# Reshaping a nanobody against a PRC-barrel protein

The nanobody covers a patch of strands and loops on a PRC-barrel domain-containing protein from Flavobacteriaceae. Hydrophobic side chains lie among polar ones on the strands, while the loops offer mainly asparagine, aspartate and threonine. All structures and outcomes here are computed rather than measured.

Target sequence: MDTKQRNLYRLDELSDYKIASNYSDVRGWKIVDADNRTIGTIDNLWVNKDMQRVIYLDVKVDKKLIEDGRKEVHDAIAYDNGKEFVYKDGDSHIIIPIGSVNINKDTKIVMANSIGYDTFRNTSRYNSQDKFDRNYERNVMRSYYPSNDPEFYDSDDDKFYNRREFENHL

Starting nanobody: EVQLVESGGGLVQPGGSLRLSCAASGGTISNSIMGWFRQAPGKEREFVAAILQSAEITAYADSVKGRFTISADNSKNTAYLQMNSLKPEDTAVYYCAKANSSNSYDWGQGTLVTVSS

Predicted structure:
Amino acid sequence: MDTKQRNLYRLDELSDYKIASNYSDVRGWKIVDADNRTIGTIDNLWVNKDMQRVIYLDVKVDKKLIEDGRKEVHDAIAYDNGKEFVYKDGDSHIIIPIGSVNINKDTKIVMANSIGYDTFRNTSRYNSQDKFDRNYERNVMRSYYPSNDPEFYDSDDDKFYNRREFENHL
Amino acid sequence: EVQLVESGGGLVQPGGSLRLSCAASGGTISNSIMGWFRQAPGKEREFVAAILQSAEITAYADSVKGRFTISADNSKNTAYLQMNSLKPEDTAVYYCAKANSSNSYDWGQGTLVTVSS
């Protein structure tokens, strides 16, 4: 159990920090997939405080994407394991690496051109009040980038986040 | 290849209205960012408005908010710009644009709008 220091923080938690002037602060912007279908809205940014880097978009998932994902899972196989999700309405989030998107500054649209709608539909969610662990990050990143060398997903923070998918070009 | 043809430009008095059309061929507009840009004489081309209909997103430059409305008719494969309360500073060549896969725009030939007192 890691008790010393959180790896990632929501930027809103860090009152002394802001996005540097040569980068776009995309909080509040809409995000779409490669086919221009709505994924959600960027609610916050996940930052690594020690590295002073933005790592992930904290995306509040669009209601239609939640419904499409639940329907697809339900239709595939009957689920009778006795456990059901209970969401607060509109409180379903996913992460997207900061380097996995482009932006259109004119429209304030973030575009996840390398990751498709179906991948996002099947991505595990977290609640806005929860934090996630490295296992969640690994599972999501494997889902987004199945062709990447599996060995990189077991690396420490310095190597894990030292990848093209985490480079902030926004 | 997508071809974009603007129409509806002309001469109008201040306070008047015009509706620009952008007919697309060689590709559909329903899943694409469609936009209007304008270029006044001696100035850089500037963003005016955009629509992404599949995601129900519209965007406007501050200088035209409340006066201009972008829309699209997918059955006619046509984007529109309704321009109300026109001012002399709105005088420009207006270009229709469609975002493409290379993170750029395909451009129409332009239509001239002149607002003169």

Numbering runs sequentially along each chain, with no antibody scheme, and every swap is in the binder. At the start, binder I33, L52 and I57 gather around target I109, while binder F47 and A59 rest against target D106 and T107, respectively. Hydrogen bonds reach target N36 and N104. Each variant is built on the running best and compared with it.

## 1. S54Y and N103Y

What do two tyrosines, S54Y in CDR2 and N103Y in CDR3, do?

Prediction: Computed binding goes down sharply. Binder S54 hydrogen-bonds to the backbone of target N36, and binder N103 grazes target N102 and M111. The variant cannot be placed reliably, so its contacts are unknown, and neither swap can be singled out.

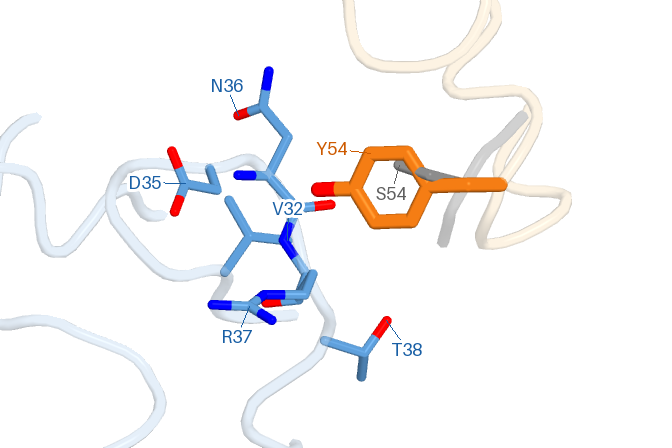
S54Y overlaid on the earlier pose near target D35, N36 and R37, with the old side chain gray, the new one orange and target residues blue. Each close-up shows one of several predicted models, with close polar atoms joined by dashes; the text goes by what most predictions agree on, which may be fewer bonds.

## 2. I57L

Does exchanging isomers with I57L in CDR2 matter?

Prediction: The variant comes out behind. Binder I57 lies against target K30 and I109, whereas leucine yields no dependable pose. Both are hydrophobic, so the position of the branch probably matters.

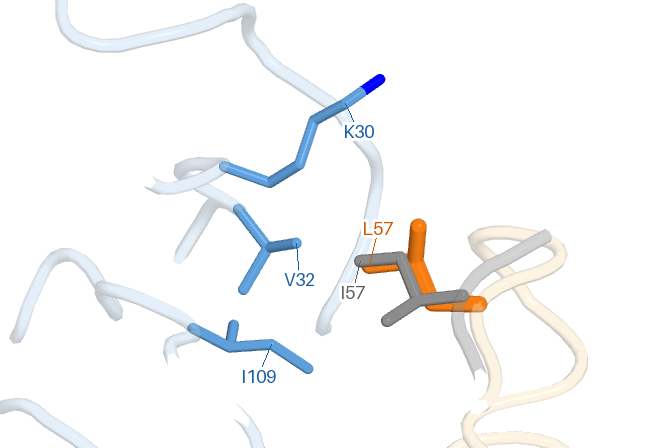
I57L with target K30, V32 and I109.

## 3. L52V

How does L52V in CDR2 fare?

Prediction: It is expected to destabilize the complex greatly. Binder L52 spans target N36 and I109, and with valine the docking is uncertain. The shorter, beta-branched side chain may fit this space poorly.

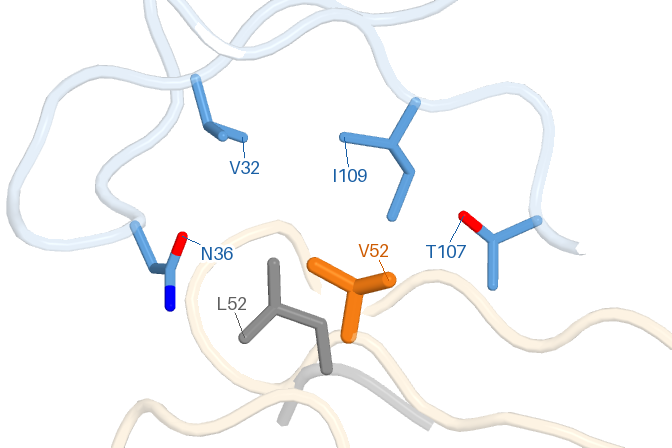
L52V overlaid on the earlier pose near target N36 and I109.

## 4. A59W

What follows from A59W in CDR2?

Prediction: Computed binding falls steeply. The methyl group of binder A59 sits against target T107. Tryptophan gives no convincing pose, perhaps because its rings crowd that loop.

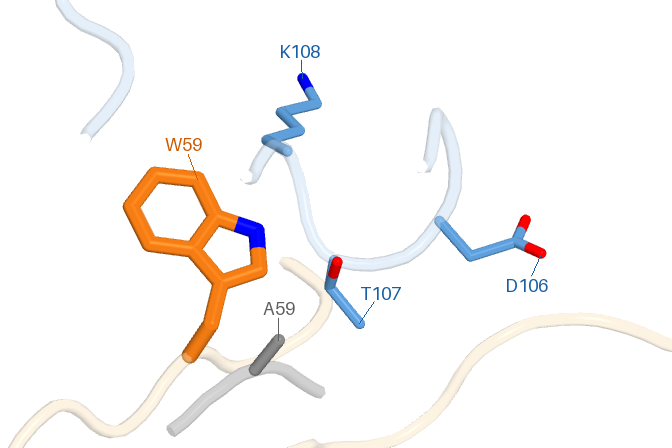
A59W with target D106, T107 and K108.

## 5. N31Y, N103L and Y105I

What happens when N31Y in CDR1 joins N103L and Y105I in CDR3?

Prediction: This variant lands far behind, with its placement unresolved. Beforehand, binder N31 makes a backbone hydrogen bond to target N36, binder N103 brushes target N102 and M111, and binder Y105 hydrogen-bonds to target N104. Isoleucine lacks tyrosine's hydroxyl, but any of the swaps could contribute.

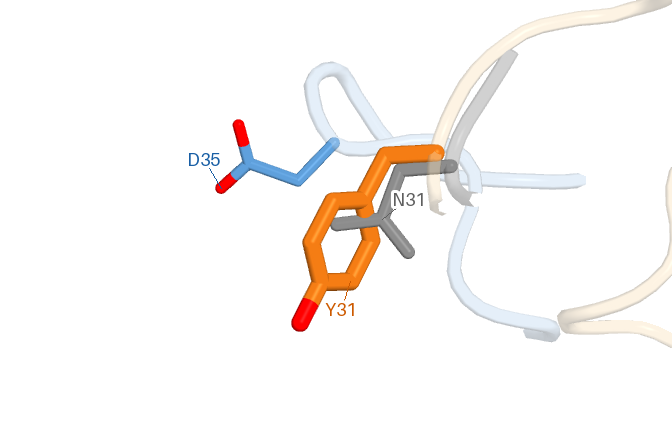
N31Y overlaid on the earlier pose near target D35.

## 6. A55E

What does adding a negative charge to CDR2 with A55E do?

Prediction: Modelled binding drops heavily. Binder A55 only skims target V32, N36 and T38, and no reliable pose emerges with glutamate. A carboxylate may be hard to accommodate so near this surface.

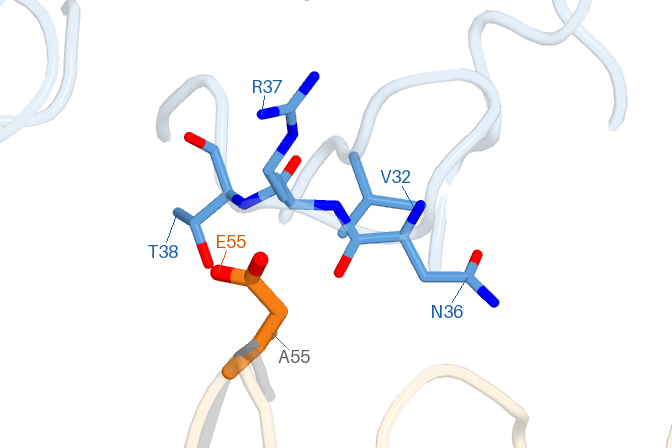
A55E overlaid on the earlier pose near target V32, N36 and T38.

## 7. N31Y

How does N31Y behave alone?

Prediction: It comes out far behind, so it could account for variant 5, though that does not clear the other swaps there. No trustworthy pose remains. Binder N31 bonds to target N36 through backbone, which tyrosine also has, so this contact does not explain the loss.

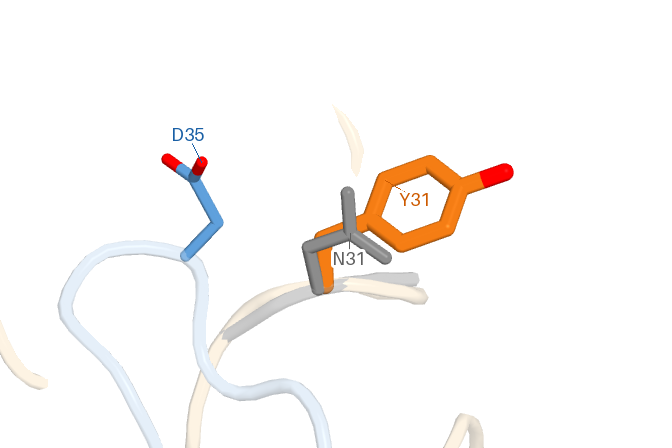
N31Y alone, overlaid on the earlier pose near target D35.

## 8. A50G, L52I and I57R

What comes of combining A50G, L52I and I57R in CDR2?

Prediction: The modelled complex is strongly destabilized and has no settled arrangement. Binder A50 lightly touches target T107, while binder L52 and I57 both cover target I109. Added flexibility, altered branching or a positive charge near target K30 could each be responsible.

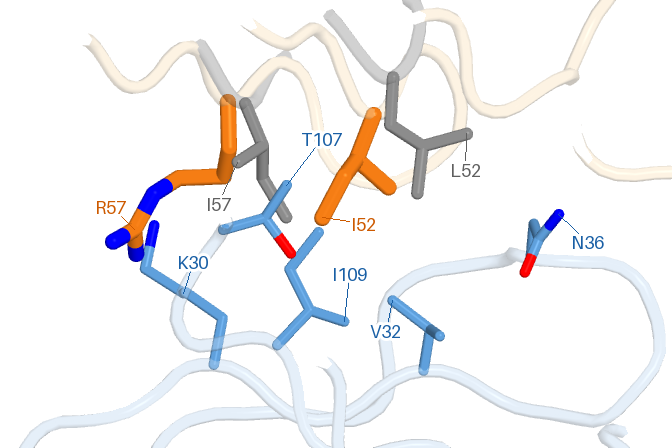
I57R and L52I overlaid on the earlier pose near target K30, N36 and I109.

## 9. L52K and Y105E

How do the charged swaps L52K in CDR2 and Y105E in CDR3 fare?

Prediction: Computed binding goes far down, and the new contacts are undetermined. Lysine replaces a leucine lying against target N36 and I109, and glutamate replaces the hydrogen-bond partner of target N104. Burying either charge may be costly.

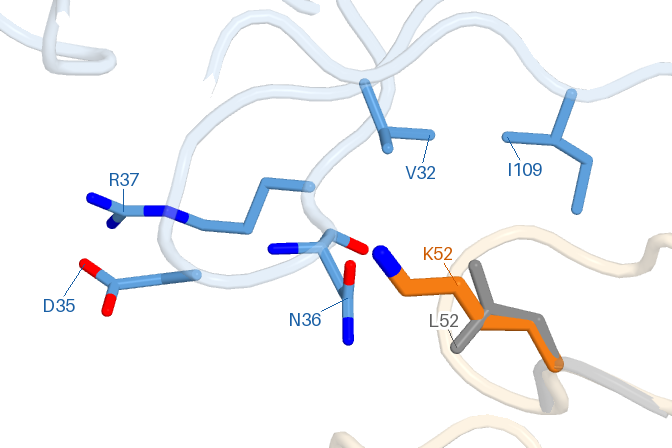
L52K overlaid on the earlier pose near target V32, N36 and I109.

## 10. I33T

What is the effect of I33T in CDR1?

Prediction: The variant trails badly, and the starting design remains the running best. Binder I33 presses against target I109, whereas threonine gives no clear pose. It keeps the beta branch but is smaller and polar, suggesting that hydrophobic fit matters here.

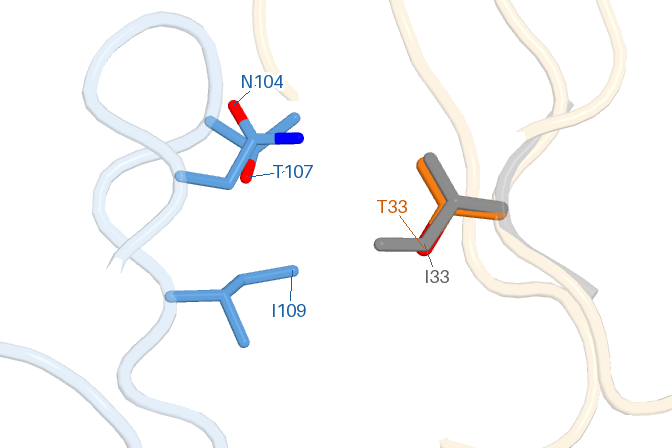
I33T overlaid on the earlier pose near target N104, T107 and I109.

## 11. N31R and A50S

What do N31R in CDR1 and A50S in CDR2 do together?

Prediction: Computed binding goes up, and both swaps enter the running best. Binder R31 keeps the backbone hydrogen bond to target N36, and binder S50 settles against target T107, which alanine only grazed. Binder S54 loses its bond to the target N36 backbone. Closer packing may outweigh that loss, but neither swap is tested alone.

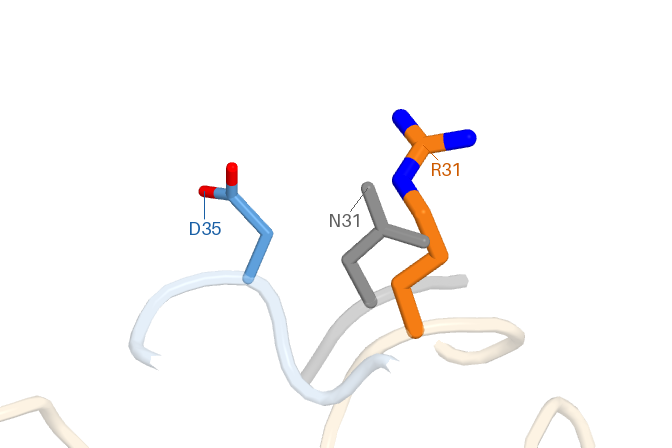
N31R with target D35.

## 12. L52A and A55D

Where do L52A and A55D in CDR2 leave the design?

Prediction: It finishes far behind, without a reliable placement. Alanine removes most of the side chain that meets target N36 and I109, while aspartate adds charge where binder A55 skims target N36 and T38. Variants 3 and 6 suggest that either could hurt.

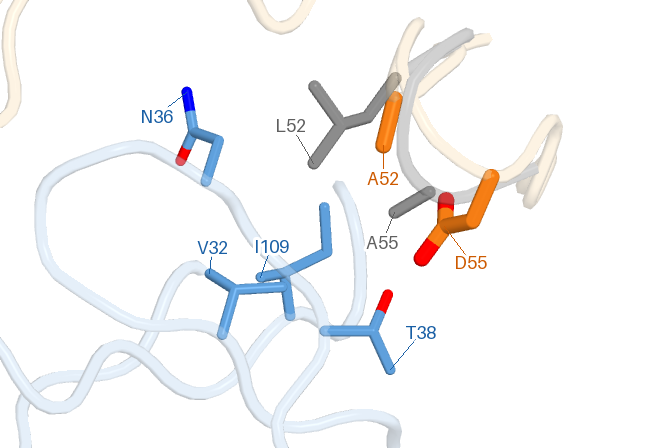
A55D and L52A overlaid on the earlier pose near target N36, T38 and I109.

## 13. S101P

What does S101P in CDR3 change?

Prediction: The swap is expected to stabilize the complex and is carried forward. Binder S101 has no lasting target contact, whereas proline just reaches target M111. Binder I33 also gains packing against target N36. Proline restricts the backbone and may hold the loop in a useful shape.

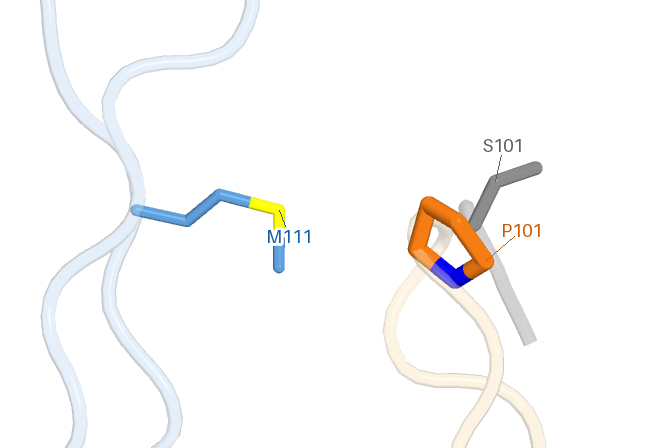
S101P with target M111.

## 14. S50W

How does the design respond to S50W in CDR2?

Prediction: Computed binding declines sharply. Binder S50 fits against target T107, and tryptophan leaves the pose in doubt. A space that accepts alanine or serine probably cannot hold an indole ring.

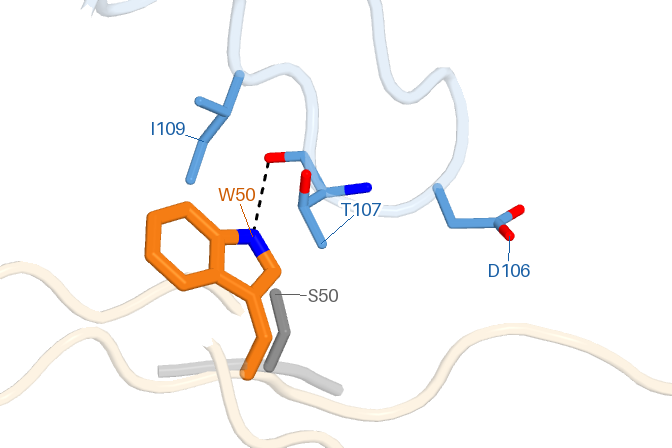
S50W with target D106, T107 and I109.

## 15. I33R

What happens with I33R in CDR1?

Prediction: The modelled complex is much less stable. Binder I33 now nestles among target N36, T107 and I109, and the arginine variant cannot be docked with confidence. A long, charged side chain seems ill suited to this partly hydrophobic spot.

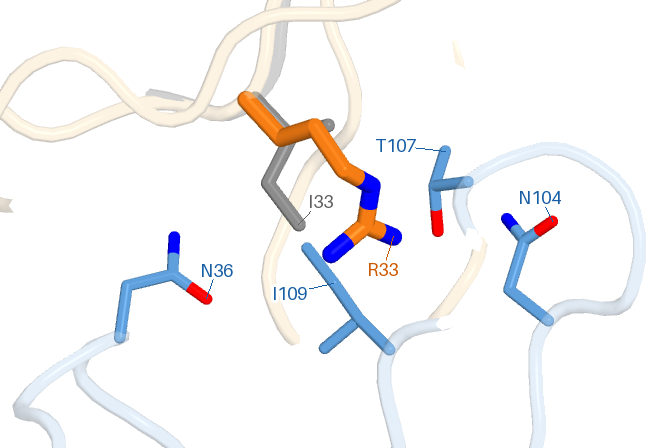
I33R overlaid on the earlier pose near target N36, T107 and I109.

## 16. S32A, A99V and S102G

What results from S32A in CDR1 with A99V and S102G in CDR3?

Prediction: The variant comes out ahead and becomes the running best. Binder A32 brushes target N36, as serine did. From positions previously without steady contact, binder V99 grazes target N104 and T107, and binder G102 grazes target N102. Binder P101 now packs against target M111, and binder N103 hydrogen-bonds to target N104. CDR3 may be seated better, though no single swap can take the credit.

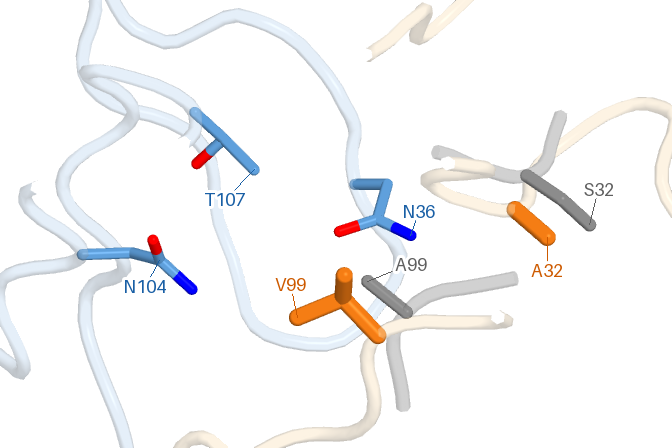
S32A and A99V with target N36, N104 and T107.

## 17. V99T and Y105L

How do V99T and Y105L in CDR3 fare?

Prediction: Computed binding goes down a long way, and no firm pose is found. Threonine adds polarity where binder V99 grazes target N104 and T107, and leucine replaces the tyrosine that hydrogen-bonds to target N104. Losing that bond is a plausible cause, but the effects are not separated.

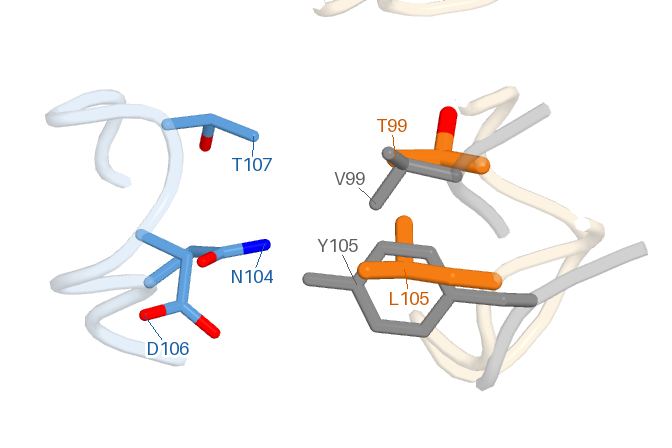
Y105L and V99T with target N104, D106 and T107.

## 18. I33Y

What does the aromatic swap I33Y do in CDR1?

Prediction: The variant falls far behind. Tyrosine retains isoleucine's packing against target T107 and I109, but not N36. Binder Y105 gains a hydrogen bond to target D106, yet packing is lost between binder L52 and target I109, and between binder P101 and target M111. The larger ring may push its neighbours out of place.

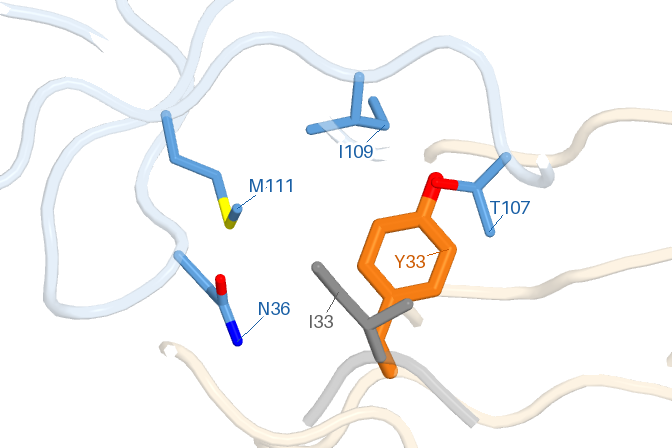
I33Y with target N36, T107, I109 and M111.

## The overall best design

Variant 16 is the overall best, far ahead of the start in the prediction. It carries N31R, S32A, A50S, A99V, S101P and S102G.

Final nanobody: EVQLVESGGGLVQPGGSLRLSCAASGGTISRAIMGWFRQAPGKEREFVASILQSAEITAYADSVKGRFTISADNSKNTAYLQMNSLKPEDTAVYYCAKVNPGNSYDWGQGTLVTVSS

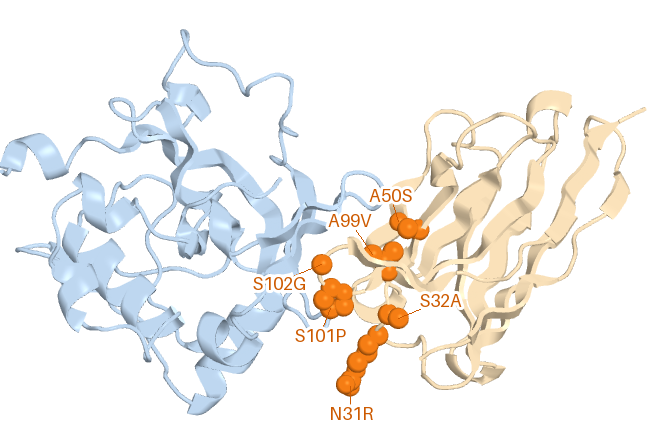
The final complex, with the target pale blue, the binder pale orange and side chains that differ from the start as orange spheres.

## What this target wants from a binder

The predictions favor closely fitted aliphatic side chains around target I109: isoleucine at binder positions 33 and 57, and leucine at 52. Along the neighbouring loop, they favor small residues, binder S50 and A59, against target T107, with binder F47 resting on target D106.

Binder R31 keeps a backbone hydrogen bond to target N36. In CDR3, the favored arrangement puts binder P101 against target M111, while polar binder N103 and Y105 hydrogen-bond to target N104. Binder N103 also bonds to the backbone of target I103.

In the binder, the predictions disfavor tryptophan at 50 or 59, tyrosine at 31, glutamate at 55, and threonine, arginine or tyrosine at 33. Even the conservative swaps L52V and I57L lower computed binding, so shape appears to matter alongside hydrophobicity.